Researcher: The target is citrate lyase acyl carrier protein: MEIYNKGIAGTLESSDAMITVEPNESGIELYVDSVVMNVYGRQIKELILKTLATLEVAKAKVTVIDKGALECTLKARLECAVYRSCDASRKNIPWENI

The starting antibody Fv, numbered sequentially along each chain, is: VH: QVQLQESGPGLVKPSETLSLTCTVSGFSVSEDEQHWVRQAPGKGLEWLGVIVLAIYTEYNTPFTSRLTISVDTSKNQFSLKLSSVTAADTAVYYCARNDDDDEWHWGQGTLVTVSS VL: EIVLTQSPDFQSVTPKEKVTITCRASQSVGSNLHWYQQKPDQSPKLLIKHASELLSGIPSRFSGSGSGTDFTLTINSLEAEDAATYYCQQHADYPSTFGQGTKLEIK

The two are predicted to dock like this:
Amino acid sequence: MEIYNKGIAGTLESSDAMITVEPNESGIELYVDSVVMNVYGRQIKELILKTLATLEVAKAKVTVIDKGALECTLKARLECAVYRSCDASRKNIPWENI
Amino acid sequence: QVQLQESGPGLVKPSETLSLTCTVSGFSVSEDEQHWVRQAPGKGLEWLGVIVLAIYTEYNTPFTSRLTISVDTSKNQFSLKLSSVTAADTAVYYCARNDDDDEWHWGQGTLVTVSS
Amino acid sequence: EIVLTQSPDFQSVTPKEKVTITCRASQSVGSNLHWYQQKPDQSPKLLIKHASELLSGIPSRFSGSGSGTDFTLTINSLEAEDAATYYCQQHADYPSTFGQGTKLEIK
Repeated sequence: MEIYNKGIAGTLESSDAMITVEPNESGIELYVDSVVMNVYGRQIKELILKTLATLEVAKAKVTVIDKGALECTLKARLECAVYRSCDASRKNIPWENI
Repeated sequence: QVQLQESGPGLVKPSETLSLTCTVSGFSVSEDEQHWVRQAPGKGLEWLGVIVLAIYTEYNTPFTSRLTISVDTSKNQFSLKLSSVTAADTAVYYCARNDDDDEWHWGQGTLVTVSS
Repeated sequence: EIVLTQSPDFQSVTPKEKVTITCRASQSVGSNLHWYQQKPDQSPKLLIKHASELLSGIPSRFSGSGSGTDFTLTINSLEAEDAATYYCQQHADYPSTFGQGTKLEIK
């Protein structure tokens, strides 16, 4: 999938995470600020990277502000942010909605 | 069977670029974590950096301006380049893999000497 | 960066004695702490992962314990072949870091 626009998902509330996905020229840039960074920082980054790999995203800037989200929540927020950032309603489009 | 093997020149001149390749078998370089670690003679282990899932790199802070880790998936290899080397970069260089069970596998290491 | 401090730096020990090596992290790493053995001119050999999980093929005289910031490697009855340098490693976050090492020698 290609990232065309800024996509945002989630909140800064307790047990949630806000994830922002933006275009990048080369590779993955990943910025994580987490309340559990020292214990789970690498684990959070790997969950994000595995999810991006599954979605076939090779170029993105991803910012994660984690307030103690579960892994399933992190994955869901990231997927949502990626889909919102891939909205090609400008030009190219697949209207595969259903 | 997992195997890693470092290769590259054993002698590098100061100010030049140290270049090493790790050839792997038993897994794909596109999977999990591929690391570089070094050990100066008589000293401890120093983590240099990682490439994760062939898409993401992290470097130890002192090396961010000099170090590049890259992958060649067609050859099942990953590489290290360290620019502007000095005598302080003389060390045994190890490539290593961390799998999804946090089991680490190491190459045999290769000594690189930085000298005129 | 998470600093790991091992104690002692060096120990000369008699065979069949119990040996204890400690590793203290500057911040909590949960259980994401590994132990290695390294003999001269060899690569590090993983003994224990996740503080207490003994790797296949490692003798049962080796054990590990701890979580958070304080970790211990124990060799319950030292053998001559255990003379080596031992390192702890945390991999809870980047950069991954190692302790300074503990050298064990046989008396």

Modeller: All structures and binding effects here are computed estimates that would need confirming by experiment.

Researcher: With H: and L: marking the binder's heavy and light chains, and target residues unprefixed, is the L:S28M candidate predicted to bind more strongly?

Modeller: No, it appears comparable. In CDR-L1, serine and methionine alike only graze target loop residues N38 and V39, so the longer side chain finds little to grip. The starting design remains the current lead.

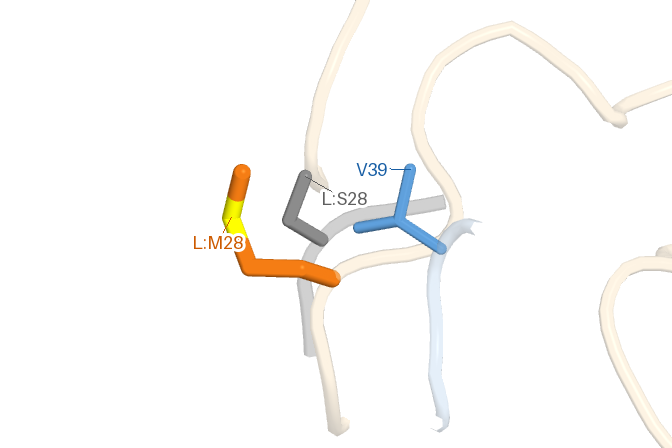
L:S28M beside V39, with the old side chain gray, the new one orange and target residues blue. The close-ups each come from a single predicted structure, whose polar contacts are dashed; a bond that most other predictions lack is treated as absent in the text.

Researcher: If H:Y56S went in, would the complex be more or less stable?

Modeller: About equally stable, by prediction. The CDR-H2 tyrosine lies against I28 and L30 in the target's strand and L49 in its helix. Serine keeps only L49, so the ring's wider hydrophobic contact seems dispensable. The edit is not kept.

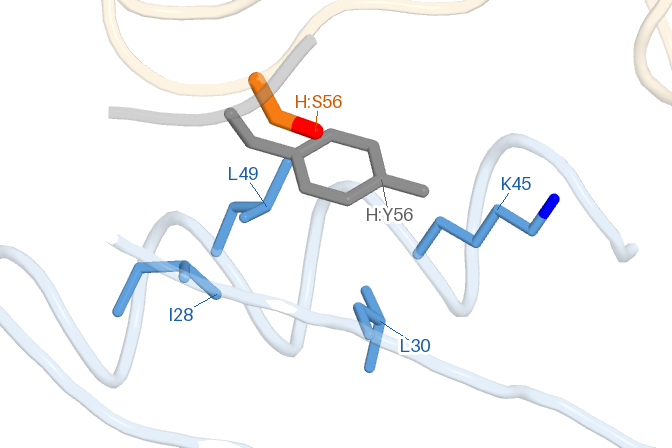
H:Y56S with target residues I28, L30, K45 and L49.

Researcher: Suppose H:Y56T goes in instead. What happens to binding?

Modeller: Predicted binding decreases sharply, so tyrosine stays. Threonine also keeps only L49, and neighbouring H:I55 loses its contact with that residue. Since serine is tolerated, losing the ring cannot be the whole cause. Threonine's branch beside the backbone may disturb the loop.

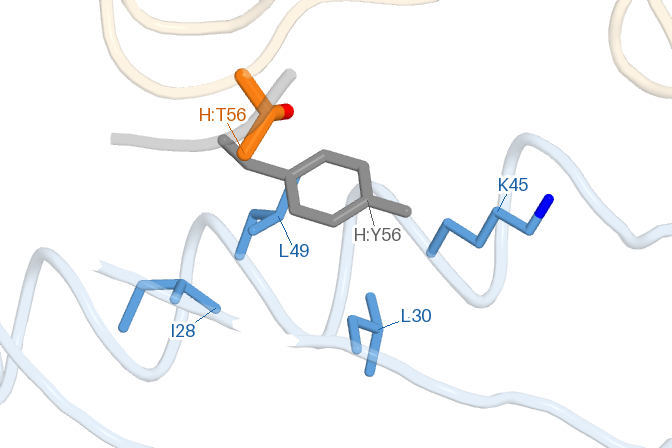
H:Y56T with target residues I28, L30, K45 and L49.

Researcher: With H:L53N, should we expect the binder to improve?

Modeller: No, expect a large decline. This CDR-H2 leucine rests against L49 and K50 on the helix. With asparagine, no reliable bound arrangement emerges, so its contacts are unknown. A polar amide plausibly suits that hydrocarbon surface poorly. The edit is dropped.

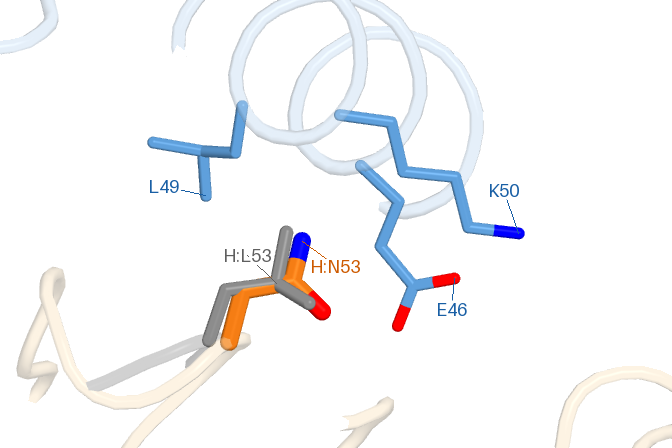
H:L53N with target residues E46, L49 and K50.

Researcher: How does H:E58D stack up against the current lead?

Modeller: Roughly level in predicted binding, and it is not adopted. The CDR-H2 glutamate forms a salt bridge with K45, while the shorter aspartate makes no lasting target contact. H:I55 gains a backbone hydrogen bond with I28, which might offset the loss.

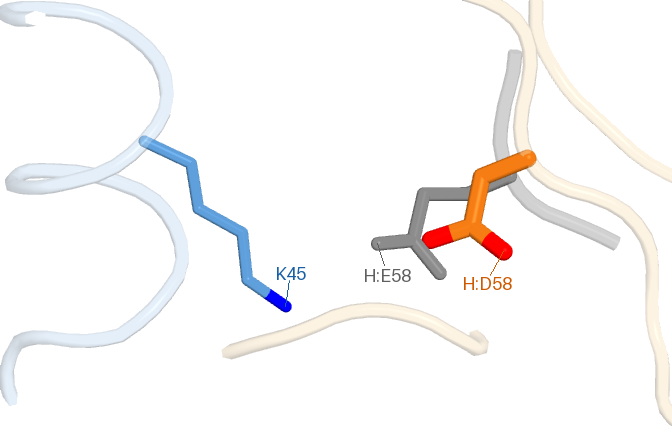
H:E58D with target residue K45.

Researcher: Does binding survive L:D93R intact?

Modeller: Yes, it is predicted to stay intact. In CDR-L3, aspartate sits against G41, whereas arginine touches N38 and hydrogen-bonds to it. The position seems to accept either charge, and the current lead stands.

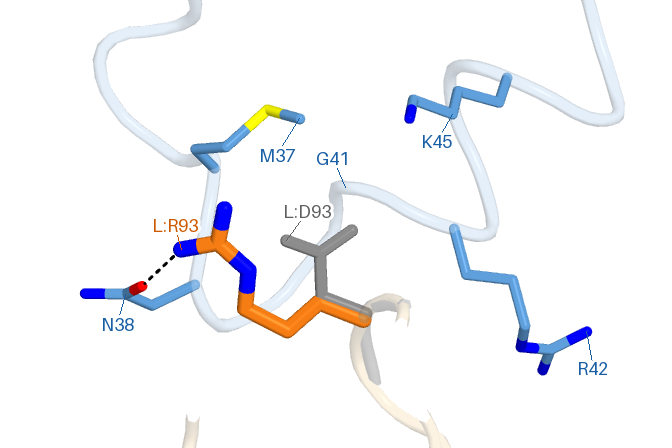
L:D93R with target residues M37, N38, G41, R42 and K45.

Researcher: Is the L:S28T candidate predicted to bind more strongly?

Modeller: No, it appears comparable, so serine stays. Threonine, one methyl larger, settles against V39, which serine only brushes, and the backbone bond between H:I55 and I28 appears again. Neither addition seems to count for much.

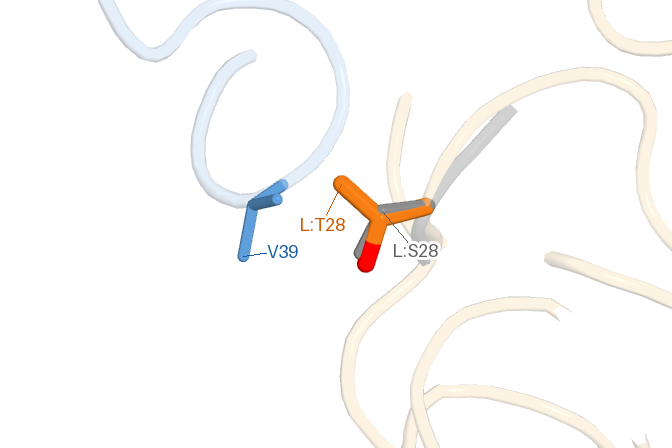
L:S28T with target residue V39.

Researcher: Would H:I55L+L:H91Y make the complex more or less stable?

Modeller: About equally stable, as modelled. In CDR-H2, isoleucine nestles against I28 and L49, while leucine only skims those, V57 and A58. In CDR-L3, tyrosine keeps histidine's backbone hydrogen bond to R42 but loses its other hydrogen bond and its packing there. H:D32 also comes near the like-charged E46, and H:E33 stops packing against that residue. These apparent losses don't explain the level result. Neither edit is kept.

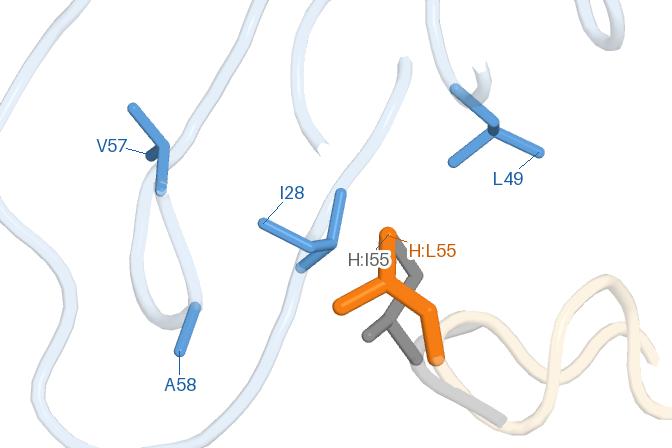
H:I55L with target residues I28, L49, V57 and A58.

Researcher: What happens to binding with H:E58L?

Modeller: Predicted binding decreases, so glutamate stays. Leucine loses the K45 salt bridge and finds no stable partner. Elsewhere L:A92 leaves V39, although H:I55 reaches A53 and H:N98 hydrogen-bonds to R42. Aspartate loses the same bridge without penalty, which suggests that negative charge or polarity here matters more than the bridge itself.

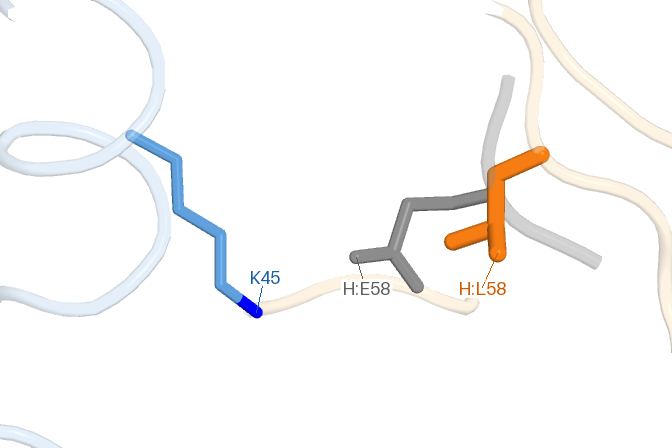
H:E58L with target residue K45.

Researcher: If we introduce L:V29H, should we expect the binder to improve?

Modeller: Yes, improvement is expected, and this candidate becomes the current lead. Both valine and histidine at this CDR-L1 position make only glancing contact with N38 and V39, so the contacts leave the gain unexplained.

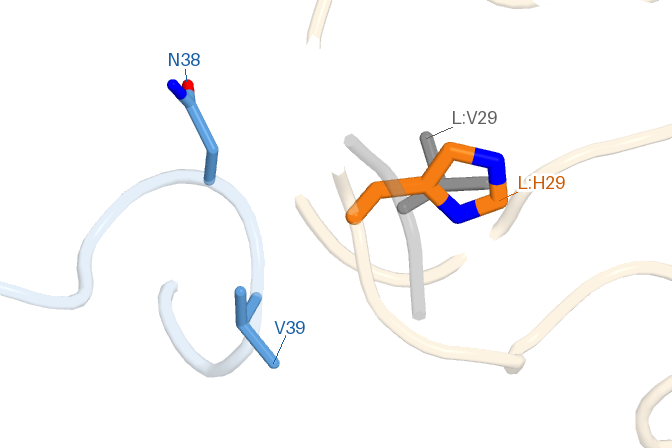
L:V29H with target residues N38 and V39.

Researcher: How does H:Y56I compare with the current lead?

Modeller: Behind it in predicted binding, so it is dropped. Isoleucine holds L49 but gives up tyrosine's contacts with I28 and L30. Hydrophobicity alone seems insufficient. Like threonine, and unlike serine or tyrosine, isoleucine branches at the beta carbon, a shape this position may accommodate poorly.

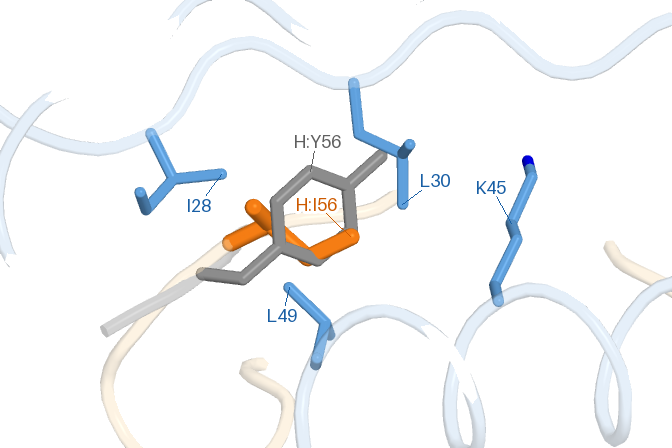
H:Y56I with target residues I28, L30, K45 and L49.

Researcher: Does binding survive L:A92I intact?

Modeller: Yes, predicted binding is about unchanged. The CDR-L3 alanine touches V39 and makes backbone hydrogen bonds with G41 and R42. Isoleucine adds contact with N38 but loses the G41 bond. L:G30 gains a backbone bond with N38 and L:D93 a salt bridge with K45, while L:Q27 loses its hydrogen bond and packing with N38. These trades may cancel out. The edit is not kept.

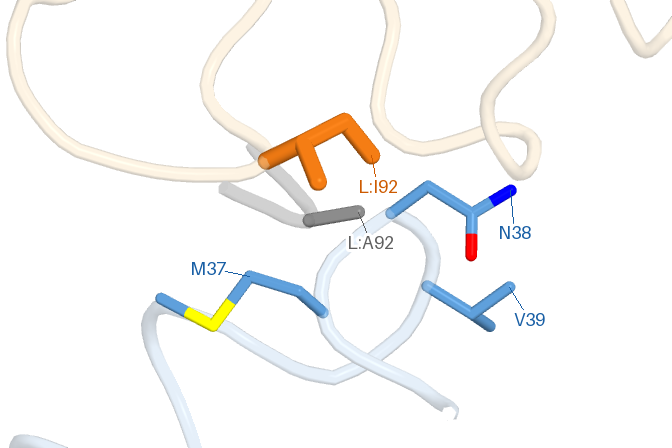
L:A92I with target residues M37, N38 and V39.

Researcher: Is the L:H91D+L:A92P candidate predicted to bind more strongly?

Modeller: Yes, it appears to, and it becomes the current lead. Aspartate keeps the backbone bond to R42 and replaces histidine's other hydrogen bond with a salt bridge. Proline retains alanine's V39 contact and backbone bonds with G41 and R42, and also touches N38. Around them, H:E33 now leans on R42, L:N32 hydrogen-bonds to the V39 backbone and L:D93 pairs with K45, though L:Q27 no longer packs against N38. A carboxylate complements arginine, and proline may stiffen the loop, but the edits arrive together, so neither can take the credit alone.

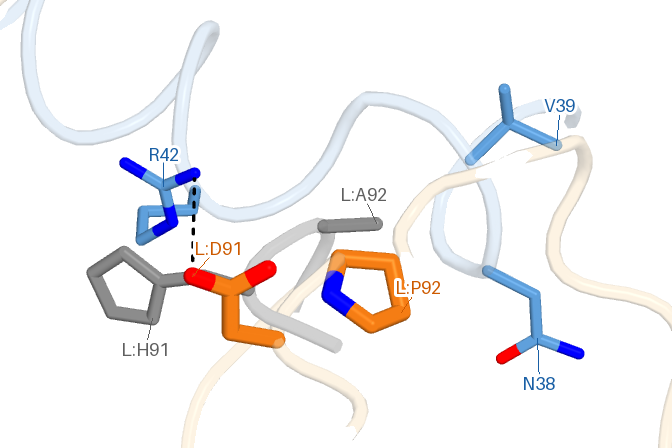
L:H91D+L:A92P with target residues N38, V39 and R42.

Researcher: With H:E31I, would the complex be more or less stable?

Modeller: About equally stable, as computed. Neither glutamate nor isoleucine at this CDR-H1 position consistently reaches the target, which probably explains why removing the charge matters so little. Glutamate stays.

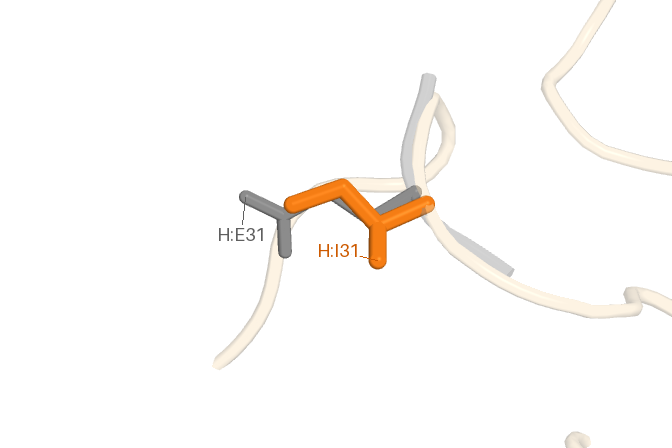
H:E31I, with no target residue close enough to draw.

Researcher: Suppose H:L53Y goes in. What happens to binding?

Modeller: Predicted binding increases, making this the current lead. Tyrosine preserves leucine's contacts with L49 and K50 and extends along the helix to A53. Given the large decline with asparagine, this site seems to reward a large side chain with a broad nonpolar face.

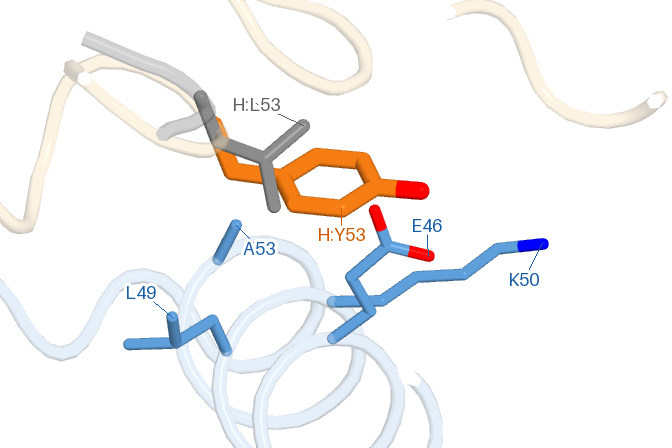
H:L53Y with target residues E46, L49, K50 and A53.

Researcher: Which design is best overall?

Modeller: The one carrying L:V29H+L:H91D+L:A92P+H:L53Y. It is predicted to bind far better than the starting design, with a confidently modelled interface. Its sequence is: VH: QVQLQESGPGLVKPSETLSLTCTVSGFSVSEDEQHWVRQAPGKGLEWLGVIVYAIYTEYNTPFTSRLTISVDTSKNQFSLKLSSVTAADTAVYYCARNDDDDEWHWGQGTLVTVSS VL: EIVLTQSPDFQSVTPKEKVTITCRASQSHGSNLHWYQQKPDQSPKLLIKHASELLSGIPSRFSGSGSGTDFTLTINSLEAEDAATYYCQQDPDYPSTFGQGTKLEIK

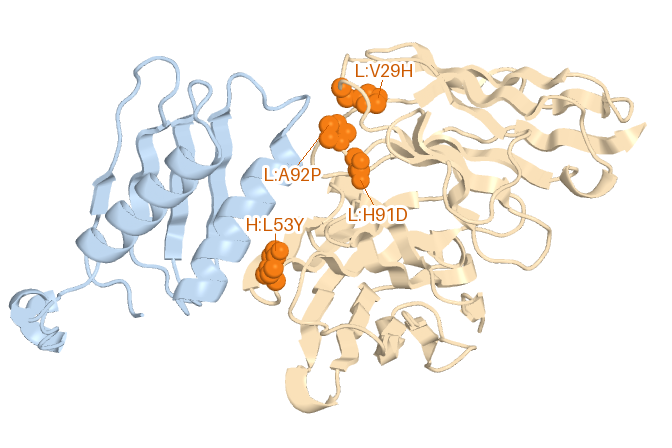
The final complex, with the target pale blue, the binder pale orange and side chains that differ from the start as orange spheres.

Researcher: What does this target want from a binder?

Modeller: The predictions favor hydrophobic cover around L49. H:V52, H:Y53, H:I55 and H:Y56 all touch it, and between them reach I28, L30, K50, L52 and A53. At H:53, tyrosine is preferred to leucine, while H:56 accepts tyrosine or serine.

They also favor acidic partners for the helix's basic residues: H:E33, H:D102 and L:D91 for R42, and H:E58 and L:D93 for K45, with L:Y94 lying against both. The acid at L:93 looks optional, at least in the starting design. Along N38 to R42, the favored arrangement combines close packing with backbone hydrogen bonds, using L:P92 together with L:D91. Histidine is preferred at L:29 for unclear reasons.

The predictions argue against asparagine at H:53, beta-branched threonine or isoleucine at H:56, and leucine in place of the acid at H:58. Peripheral L:28 and H:31 offer no predicted gain from the edits tried.